The target is a primate hypoxia-inducible factor-proline dioxygenase, possibly a single domain of it: MVACYPGNGTGYVRHVDNPNGDGRCVTCIYYLNKDWDAKVSGGILRIFPEGKAQFADIEPKFDRLLFFWSDRRNPHEVQPAYATRYAITVWYFDADERARAKVKYLTGEKGVRVELNKPSDSVGKDVF

The starting binder is a nanobody of 124 residues: QVQLQESGGGLVQPGGSLRLSCAASGFTFSLSEMSWVRQAPGEGREWVSDIGPIGLQTFYADSVKGRFTIARDNVKNTLYLLMDSLKSDDTAVYYCARVEFDAETPYFNFFAHWGQGTQVTVSS

Co-folded model of the target and the binder:
Amino acid sequence: MVACYPGNGTGYVRHVDNPNGDGRCVTCIYYLNKDWDAKVSGGILRIFPEGKAQFADIEPKFDRLLFFWSDRRNPHEVQPAYATRYAITVWYFDADERARAKVKYLTGEKGVRVELNKPSDSVGKDVF
Amino acid sequence: QVQLQESGGGLVQPGGSLRLSCAASGFTFSLSEMSWVRQAPGEGREWVSDIGPIGLQTFYADSVKGRFTIARDNVKNTLYLLMDSLKSDDTAVYYCARVEFDAETPYFNFFAHWGQGTQVTVSS
């Protein structure tokens, strides 16, 4: 996924990429923002590792490649950004989990839907 | 308007081979994960295989591993399923399907769009 985020003071609320077993195991983000200074432009990725009260802040700097577990181990958010922020996101899948997610979806199991990236630690919406 | 058109089905004997094709239009094919799904008479739908957008990641149901090969041609916007060593249990209508990620809700709709299907019949 290639993304361009406007620098209008918005961010991304705290979320987990794969809270409910959709097959995603590693989130990889590649940042494209030359000369980014988070003190001026914001846009920090804040990660809240499971079981820790502390968080990690990562600036969206040019040529930074970031990997983290996509499941409930790494809730994260994007702080407000005041310049246009560019990133490429790639997900790596666990083959067995992805296959199971597809089977559950086809058998009509409600609530197997992919989780929301909204500010929630809860299981995502069922859109059916 | 997403369009998916399957072709290449037919009648084959057990142990035979077929190649299914799915012509795609109305979306950016090279950015979409694609799937094959089948439905036998009187049965529910069964997932068969997936392929990632650039063709590097492929996944197969256990029932078809080692016999079926999924492939894609991003220049021709075409998805393929190469079926070898066919068995009577493979008799079904085969559909190609597009996986959609909605960045706004961040849901995967694993089978957002379906083709019309192509009949594969394996019979002696």

The site includes a target helix bearing positively charged R98 and K102 alongside Y105 and L106, a hydrophobic strand from V90 to F93, and loops containing V16, D17, D22 and R24. Numbering is sequential along each chain, and CDR1 to CDR3 are the nanobody's binding loops. All structures and binding outcomes here are computed, not measured. Each mutant is built on the baseline, the best design so far, and compared with it.

## G55T

The starting design has no reliably modelled position on the target, so its CDR2 residue G55 has no assignable contacts. What does threonine do here?

The mutant ranks higher and becomes the baseline. T55 rests against target Y92, and either this contact or a less flexible loop may help the binder settle.

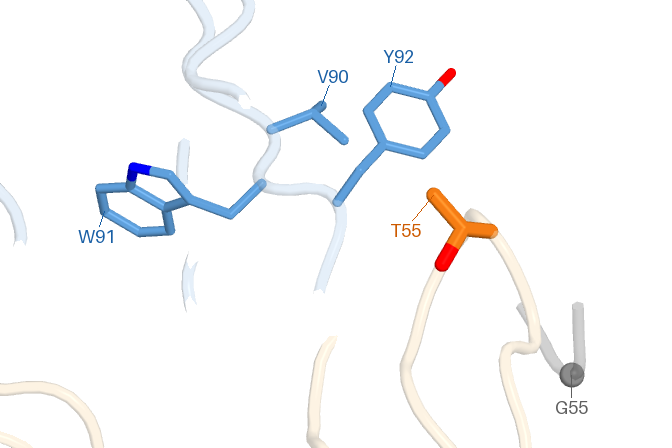
G55T beside target V90, W91 and Y92, with the old residue in gray, the new in orange and the target in blue. The close-ups each come from a single predicted structure, whose polar contacts are dashed; the text counts only contacts that most of the models share.

## S35E/F110T

In CDR1, S35 hydrogen-bonds to target K102, while F110 in CDR3 lies against target R98, A101, K102, Y105 and V114. How does S35E/F110T fare?

It is predicted to bind more weakly, and its placement is uncertain. Glutamate could complement lysine, but any benefit may be outweighed by losing the ring.

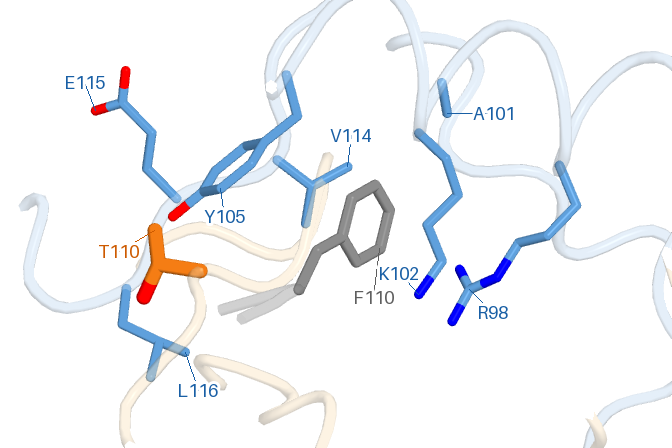
F110T overlaid on the baseline pose, near target R98, K102 and Y105.

## F108G

The CDR3 residue F108 contacts target D22, R24 and R98. What happens when glycine replaces it?

The modelled interaction gets much weaker, with no dependable pose. This lone substitution shows that F108 matters, probably because its ring covers the arginine side chains, though glycine may also loosen the loop.

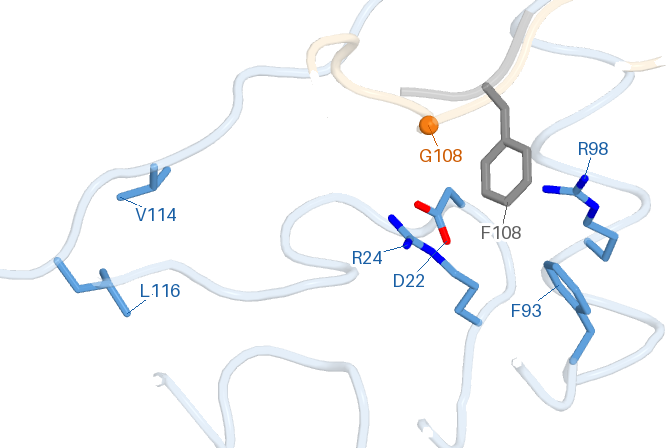
F108G among target D22, R24, F93 and R98.

## Y107W/F108L

Binder Y107 touches target E115, L116 and K118, next to the contacts of F108 with the arginines. What is the effect of Y107W/F108L?

The predicted effect is strongly negative, and no new contacts can be trusted. A larger ring at 107 apparently cannot make up for removing its neighbor's, and may itself fit poorly.

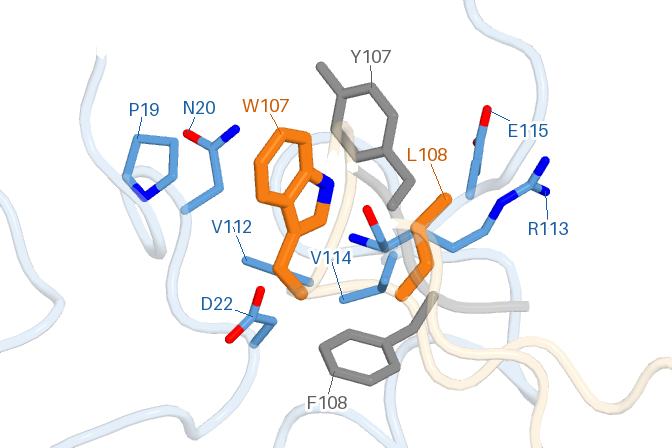
Y107W/F108L overlaid on the baseline pose, near target D22, R113 and E115.

## Y107L/F108N

The same binder pair spans target loops around L116 and R24. How do leucine at 107 and asparagine at 108 compare?

This mutant ranks far lower and cannot be placed reliably. Both rings are gone, and a small polar amide is probably a poor substitute for the broad face of F108.

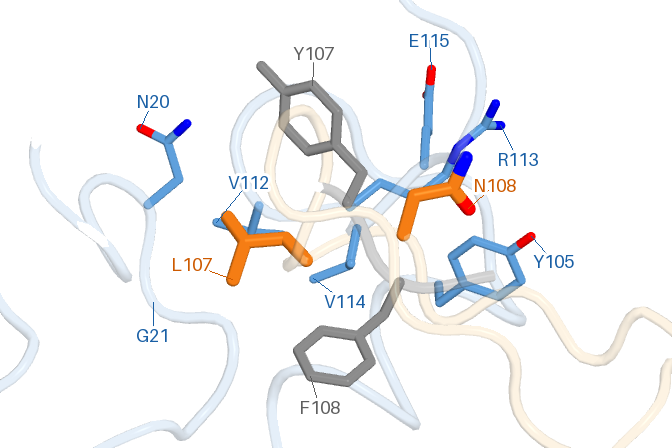
Y107L/F108N overlaid on the baseline pose, near target N20, R113 and E115.

## F59V/F108L

In CDR2, F59 sits against target F93 and A95, while binder F108 meets target D22, R24 and R98. What follows from F59V/F108L?

Predicted binding weakens, and the pose is unresolved. Both replacements are hydrophobic, which suggests that size or shape also matters at one or both positions.

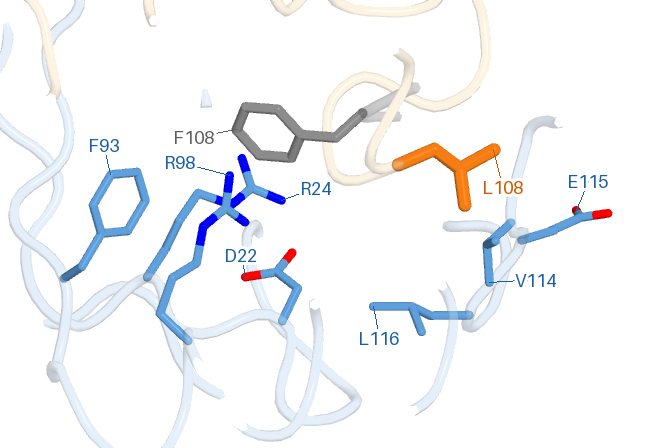
F108L with target D22, R24, F93 and R98.

## F108Y/F110L

Binder F108 and F110 both touch target R98, one from beside target R24 and the other along the helix. Where does F108Y/F110L rank?

It ranks far lower, with no trustworthy structure for the complex. The added hydroxyl, the missing ring or both could be responsible.

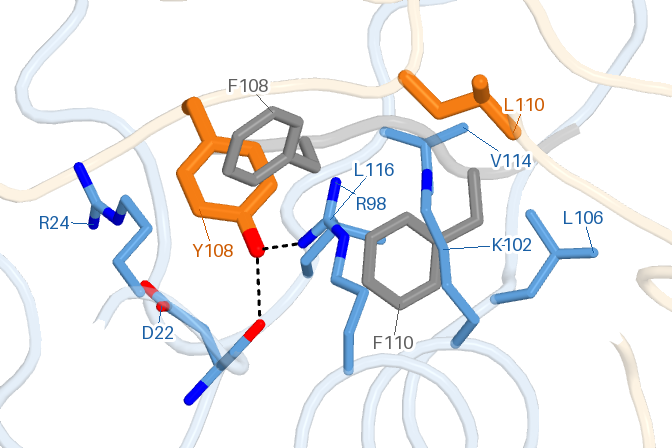
F108Y/F110L with target D22, R24, R98 and K102.

## F110Y

Binder F110 lies along the target helix from R98 to Y105. What does F110Y, which adds only a hydroxyl, change?

The mutant is predicted to bind much more weakly and loses its defined pose. An aromatic ring is thus not sufficient. The hydroxyl may be crowded, or buried without a hydrogen-bond partner.

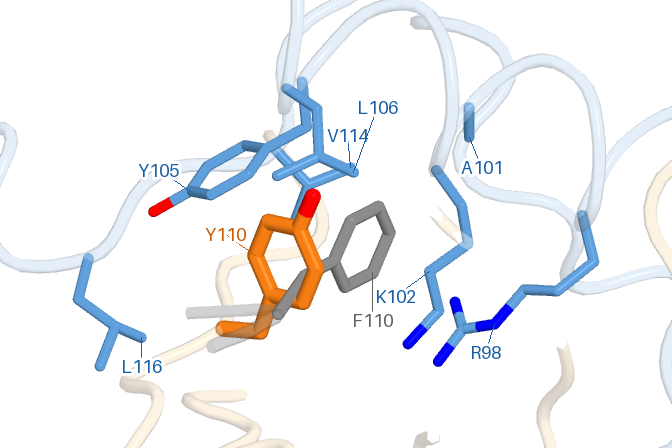
F110Y overlaid on the baseline pose, near target A101, K102 and Y105.

## N109V/F110T

In CDR3, N109 hydrogen-bonds to target Y105, which binder F110 also touches. How does the interface respond to N109V/F110T?

The modelled interaction gets far weaker, leaving the contacts uncertain. Valine's side chain cannot hydrogen-bond and threonine offers little surface for the helix, so either may contribute.

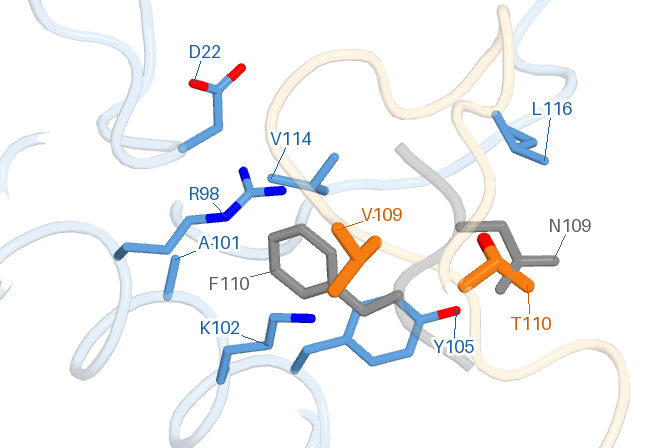
N109V/F110T overlaid on the baseline pose, near target R98, K102 and Y105.

## F59Q/N109L

Binder F59 meets nonpolar target F93 and A95, whereas binder N109 makes a polar contact with target Y105. What if F59Q/N109L reverses their characters?

The predicted effect is large and negative, and no clear pose emerges. Each substitution plausibly mismatches its surroundings, but their effects cannot be separated.

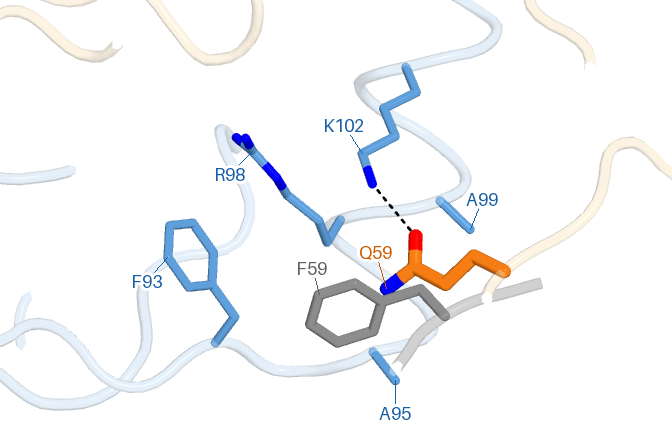
F59Q beside target F93, A95 and R98.

## S35D/P106N

Binder S35 hydrogen-bonds to target K102, and P106 in CDR3 touches target D126. What comes of S35D/P106N?

The mutant is predicted to bind much more tightly, and both substitutions enter the baseline. D35 forms a salt bridge with target K102. N106 hydrogen-bonds to target R24 and the backbone of V16 and D17, while binder Y107 leaves target E115. Charge pairing and loop anchoring probably help, though neither substitution is tested alone.

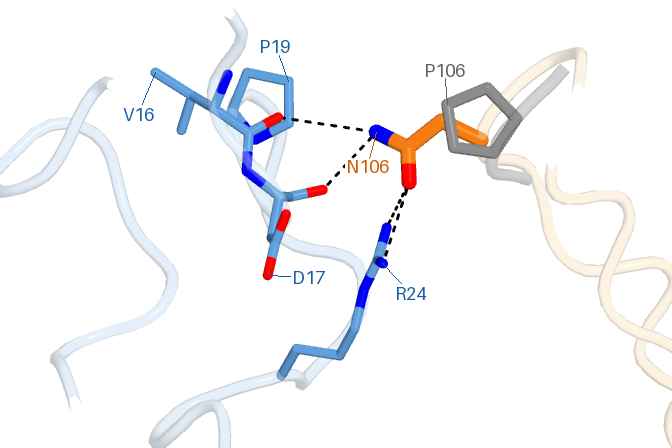
P106N near target V16, D17 and R24, with the old binder overlaid on the new pose.

## Q57P/F110H

In CDR2, Q57 touches target Y92 and hydrogen-bonds to the backbone of F93, while binder F110 covers the helix. How does Q57P/F110H compare?

It ranks lower. The binder shifts, P57 makes no lasting contact, and H110 hydrogen-bonds to target K102 and touches Y105 but misses R98 and A101. Binder D50 loses its salt bridge to K102, and binder I54 and T55 leave the target strand. These losses likely outweigh the new bond.

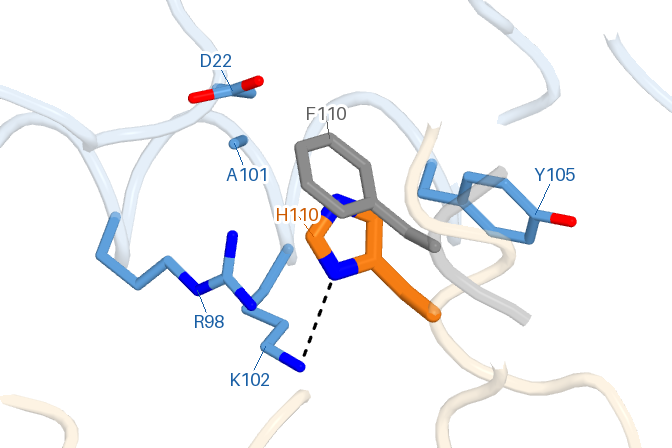
F110H with target R98, A101, K102 and Y105.

## F101M/D102G

Within CDR3, F101 contacts target M1 and W91, and D102 has no consistent partner. What does F101M/D102G do?

Predicted binding becomes much weaker. M101 keeps target W91 but loses M1, and G102 only grazes target V127. Binder N106 loses its bond to target V16, and binder F108 parts from W91. The missing ring or the flexible glycine may unsettle the loop.

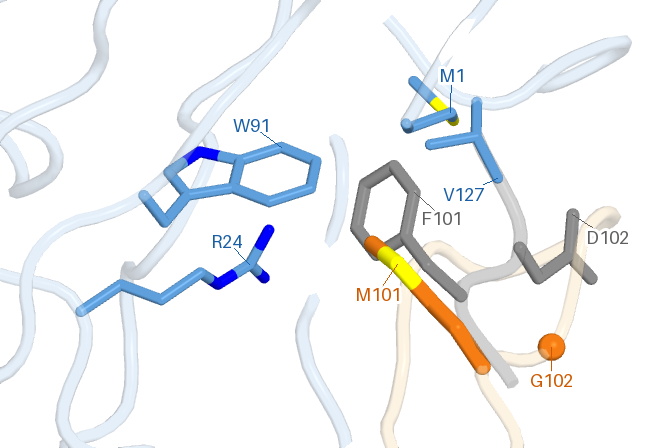
F101M/D102G with target M1, R24, W91 and V127.

## F108K/A112I

Binder F108 now touches target W91 as well as D22, R24 and R98, while A112 in CDR3 makes no regular contact. Where does F108K/A112I land?

It ranks far lower, without a credible pose. Lysine might pair with target D22, but the nearby arginines probably repel it. The part played by I112 is unknown.

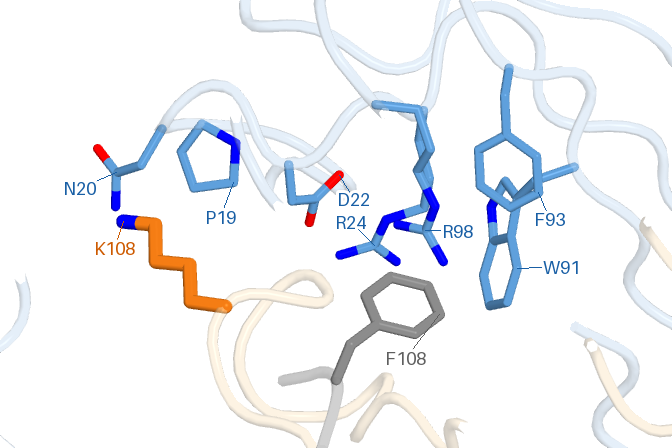
F108K overlaid on the baseline pose, near target D22, R24, W91 and R98.

## F111M

The CDR3 residue F111 leans on target K102, Y105 and L106. What difference does methionine make?

Predicted binding is about the same, so the baseline keeps F111. In a shifted pose, M111 retains Y105 and L106 but leaves K102, against which binder D50 now packs. A flexible hydrophobic side chain seems adequate here.

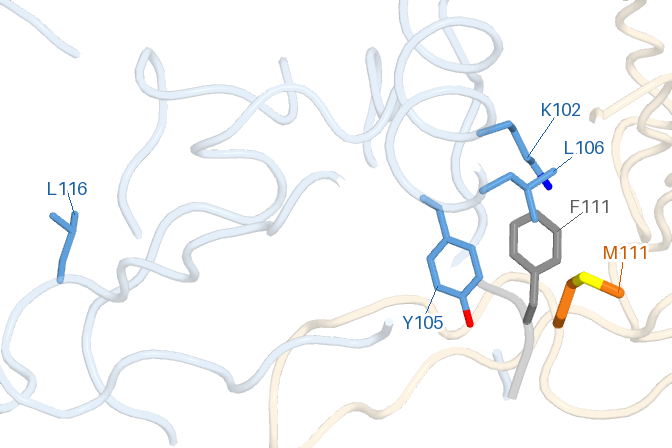
F111M beside target K102, Y105 and L106.

## G52M/V99T

In CDR2, G52 has no persistent target contact, and V99 in CDR3 only brushes target R98 and K102. What is the result of G52M/V99T?

The modelled interaction gets stronger, and this mutant becomes the baseline. M52 nestles against target F93 and R98, and T99 hydrogen-bonds to K102. Binder D50 gains a salt bridge to R98, the N106 backbone bonds to target R24, and F108 trades target W91 for F93. Filling space and adding polar partners together seem to outweigh the loss of D35's packing on K102 and N109's bond to target Y105.

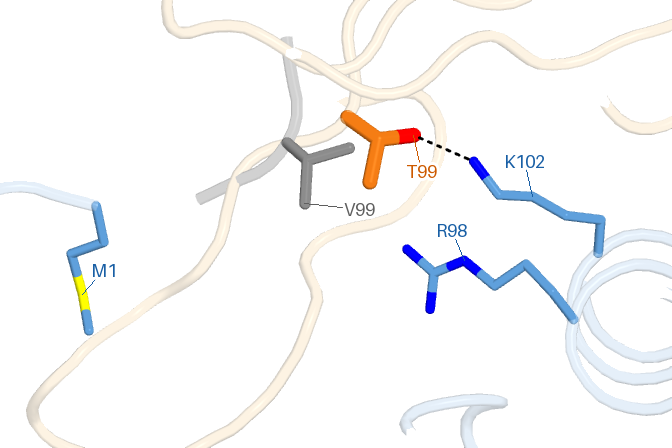
V99T with target M1, R98 and K102.

## E33D/F110L

In CDR1, E33 forms salt bridges with target R98 and K102, which binder F110 touches along with target A101 and Y105. How does E33D/F110L fare?

The predicted effect is negative. D33 keeps the salt bridges, but L110 reaches only K102 and Y105. Binder T99 loses its bond to K102 and F108 leaves R98, although D35 gains packing on K102 and N106 on target F128. Reduced helix coverage is a plausible cause, but the shorter acid may contribute.

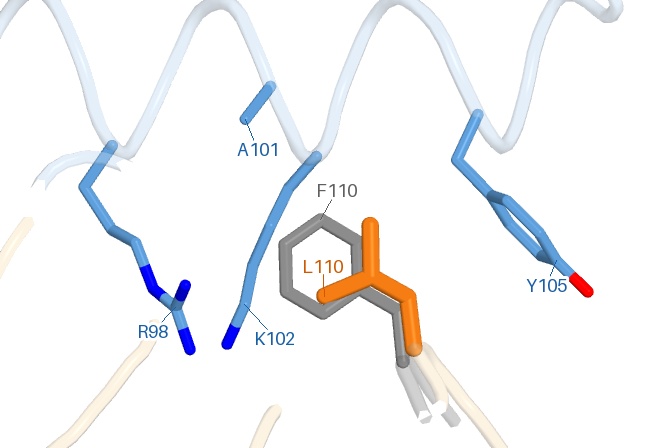
F110L with target R98, A101, K102 and Y105.

## What the predictions favor

The best design carries S35D/G52M/G55T/V99T/P106N and ranks far higher than the start: QVQLQESGGGLVQPGGSLRLSCAASGFTFSLSEMDWVRQAPGEGREWVSDIMPITLQTFYADSVKGRFTIARDNVKNTLYLLMDSLKSDDTAVYYCARTEFDAETNYFNFFAHWGQGTQVTVSS

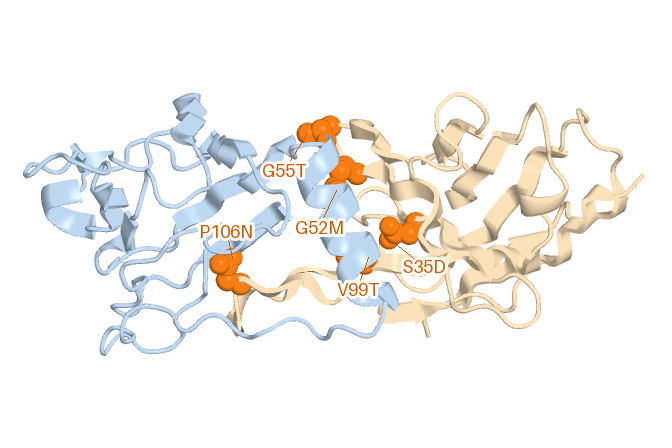
The final complex, with the target pale blue, the binder pale orange and side chains that differ from the start as orange spheres.

The predictions favor acidic side chains around target R98 and K102, supplied by binder E33, D35 and D50, with a hydrogen bond from T99. Hydrophobic residues surround these charges: binder F110 and F111 and framework V37 and W47 cover the helix, while M52 and F59 link it to target F93. Binder I54, T55, Q57 and F101 line the target strand, and the small amide of N106 suits the loops at target V16, D17 and R24.

The predictions also favor keeping phenylalanine at binder 108 and 110. Every mutant that changes either ranks lower, although only F108G and F110Y isolate the effect. Paired substitutions give less direct reasons to avoid replacing the rings at 59, 101 and 107 or putting proline at 57. Position 111 is more tolerant, accepting methionine with little predicted change.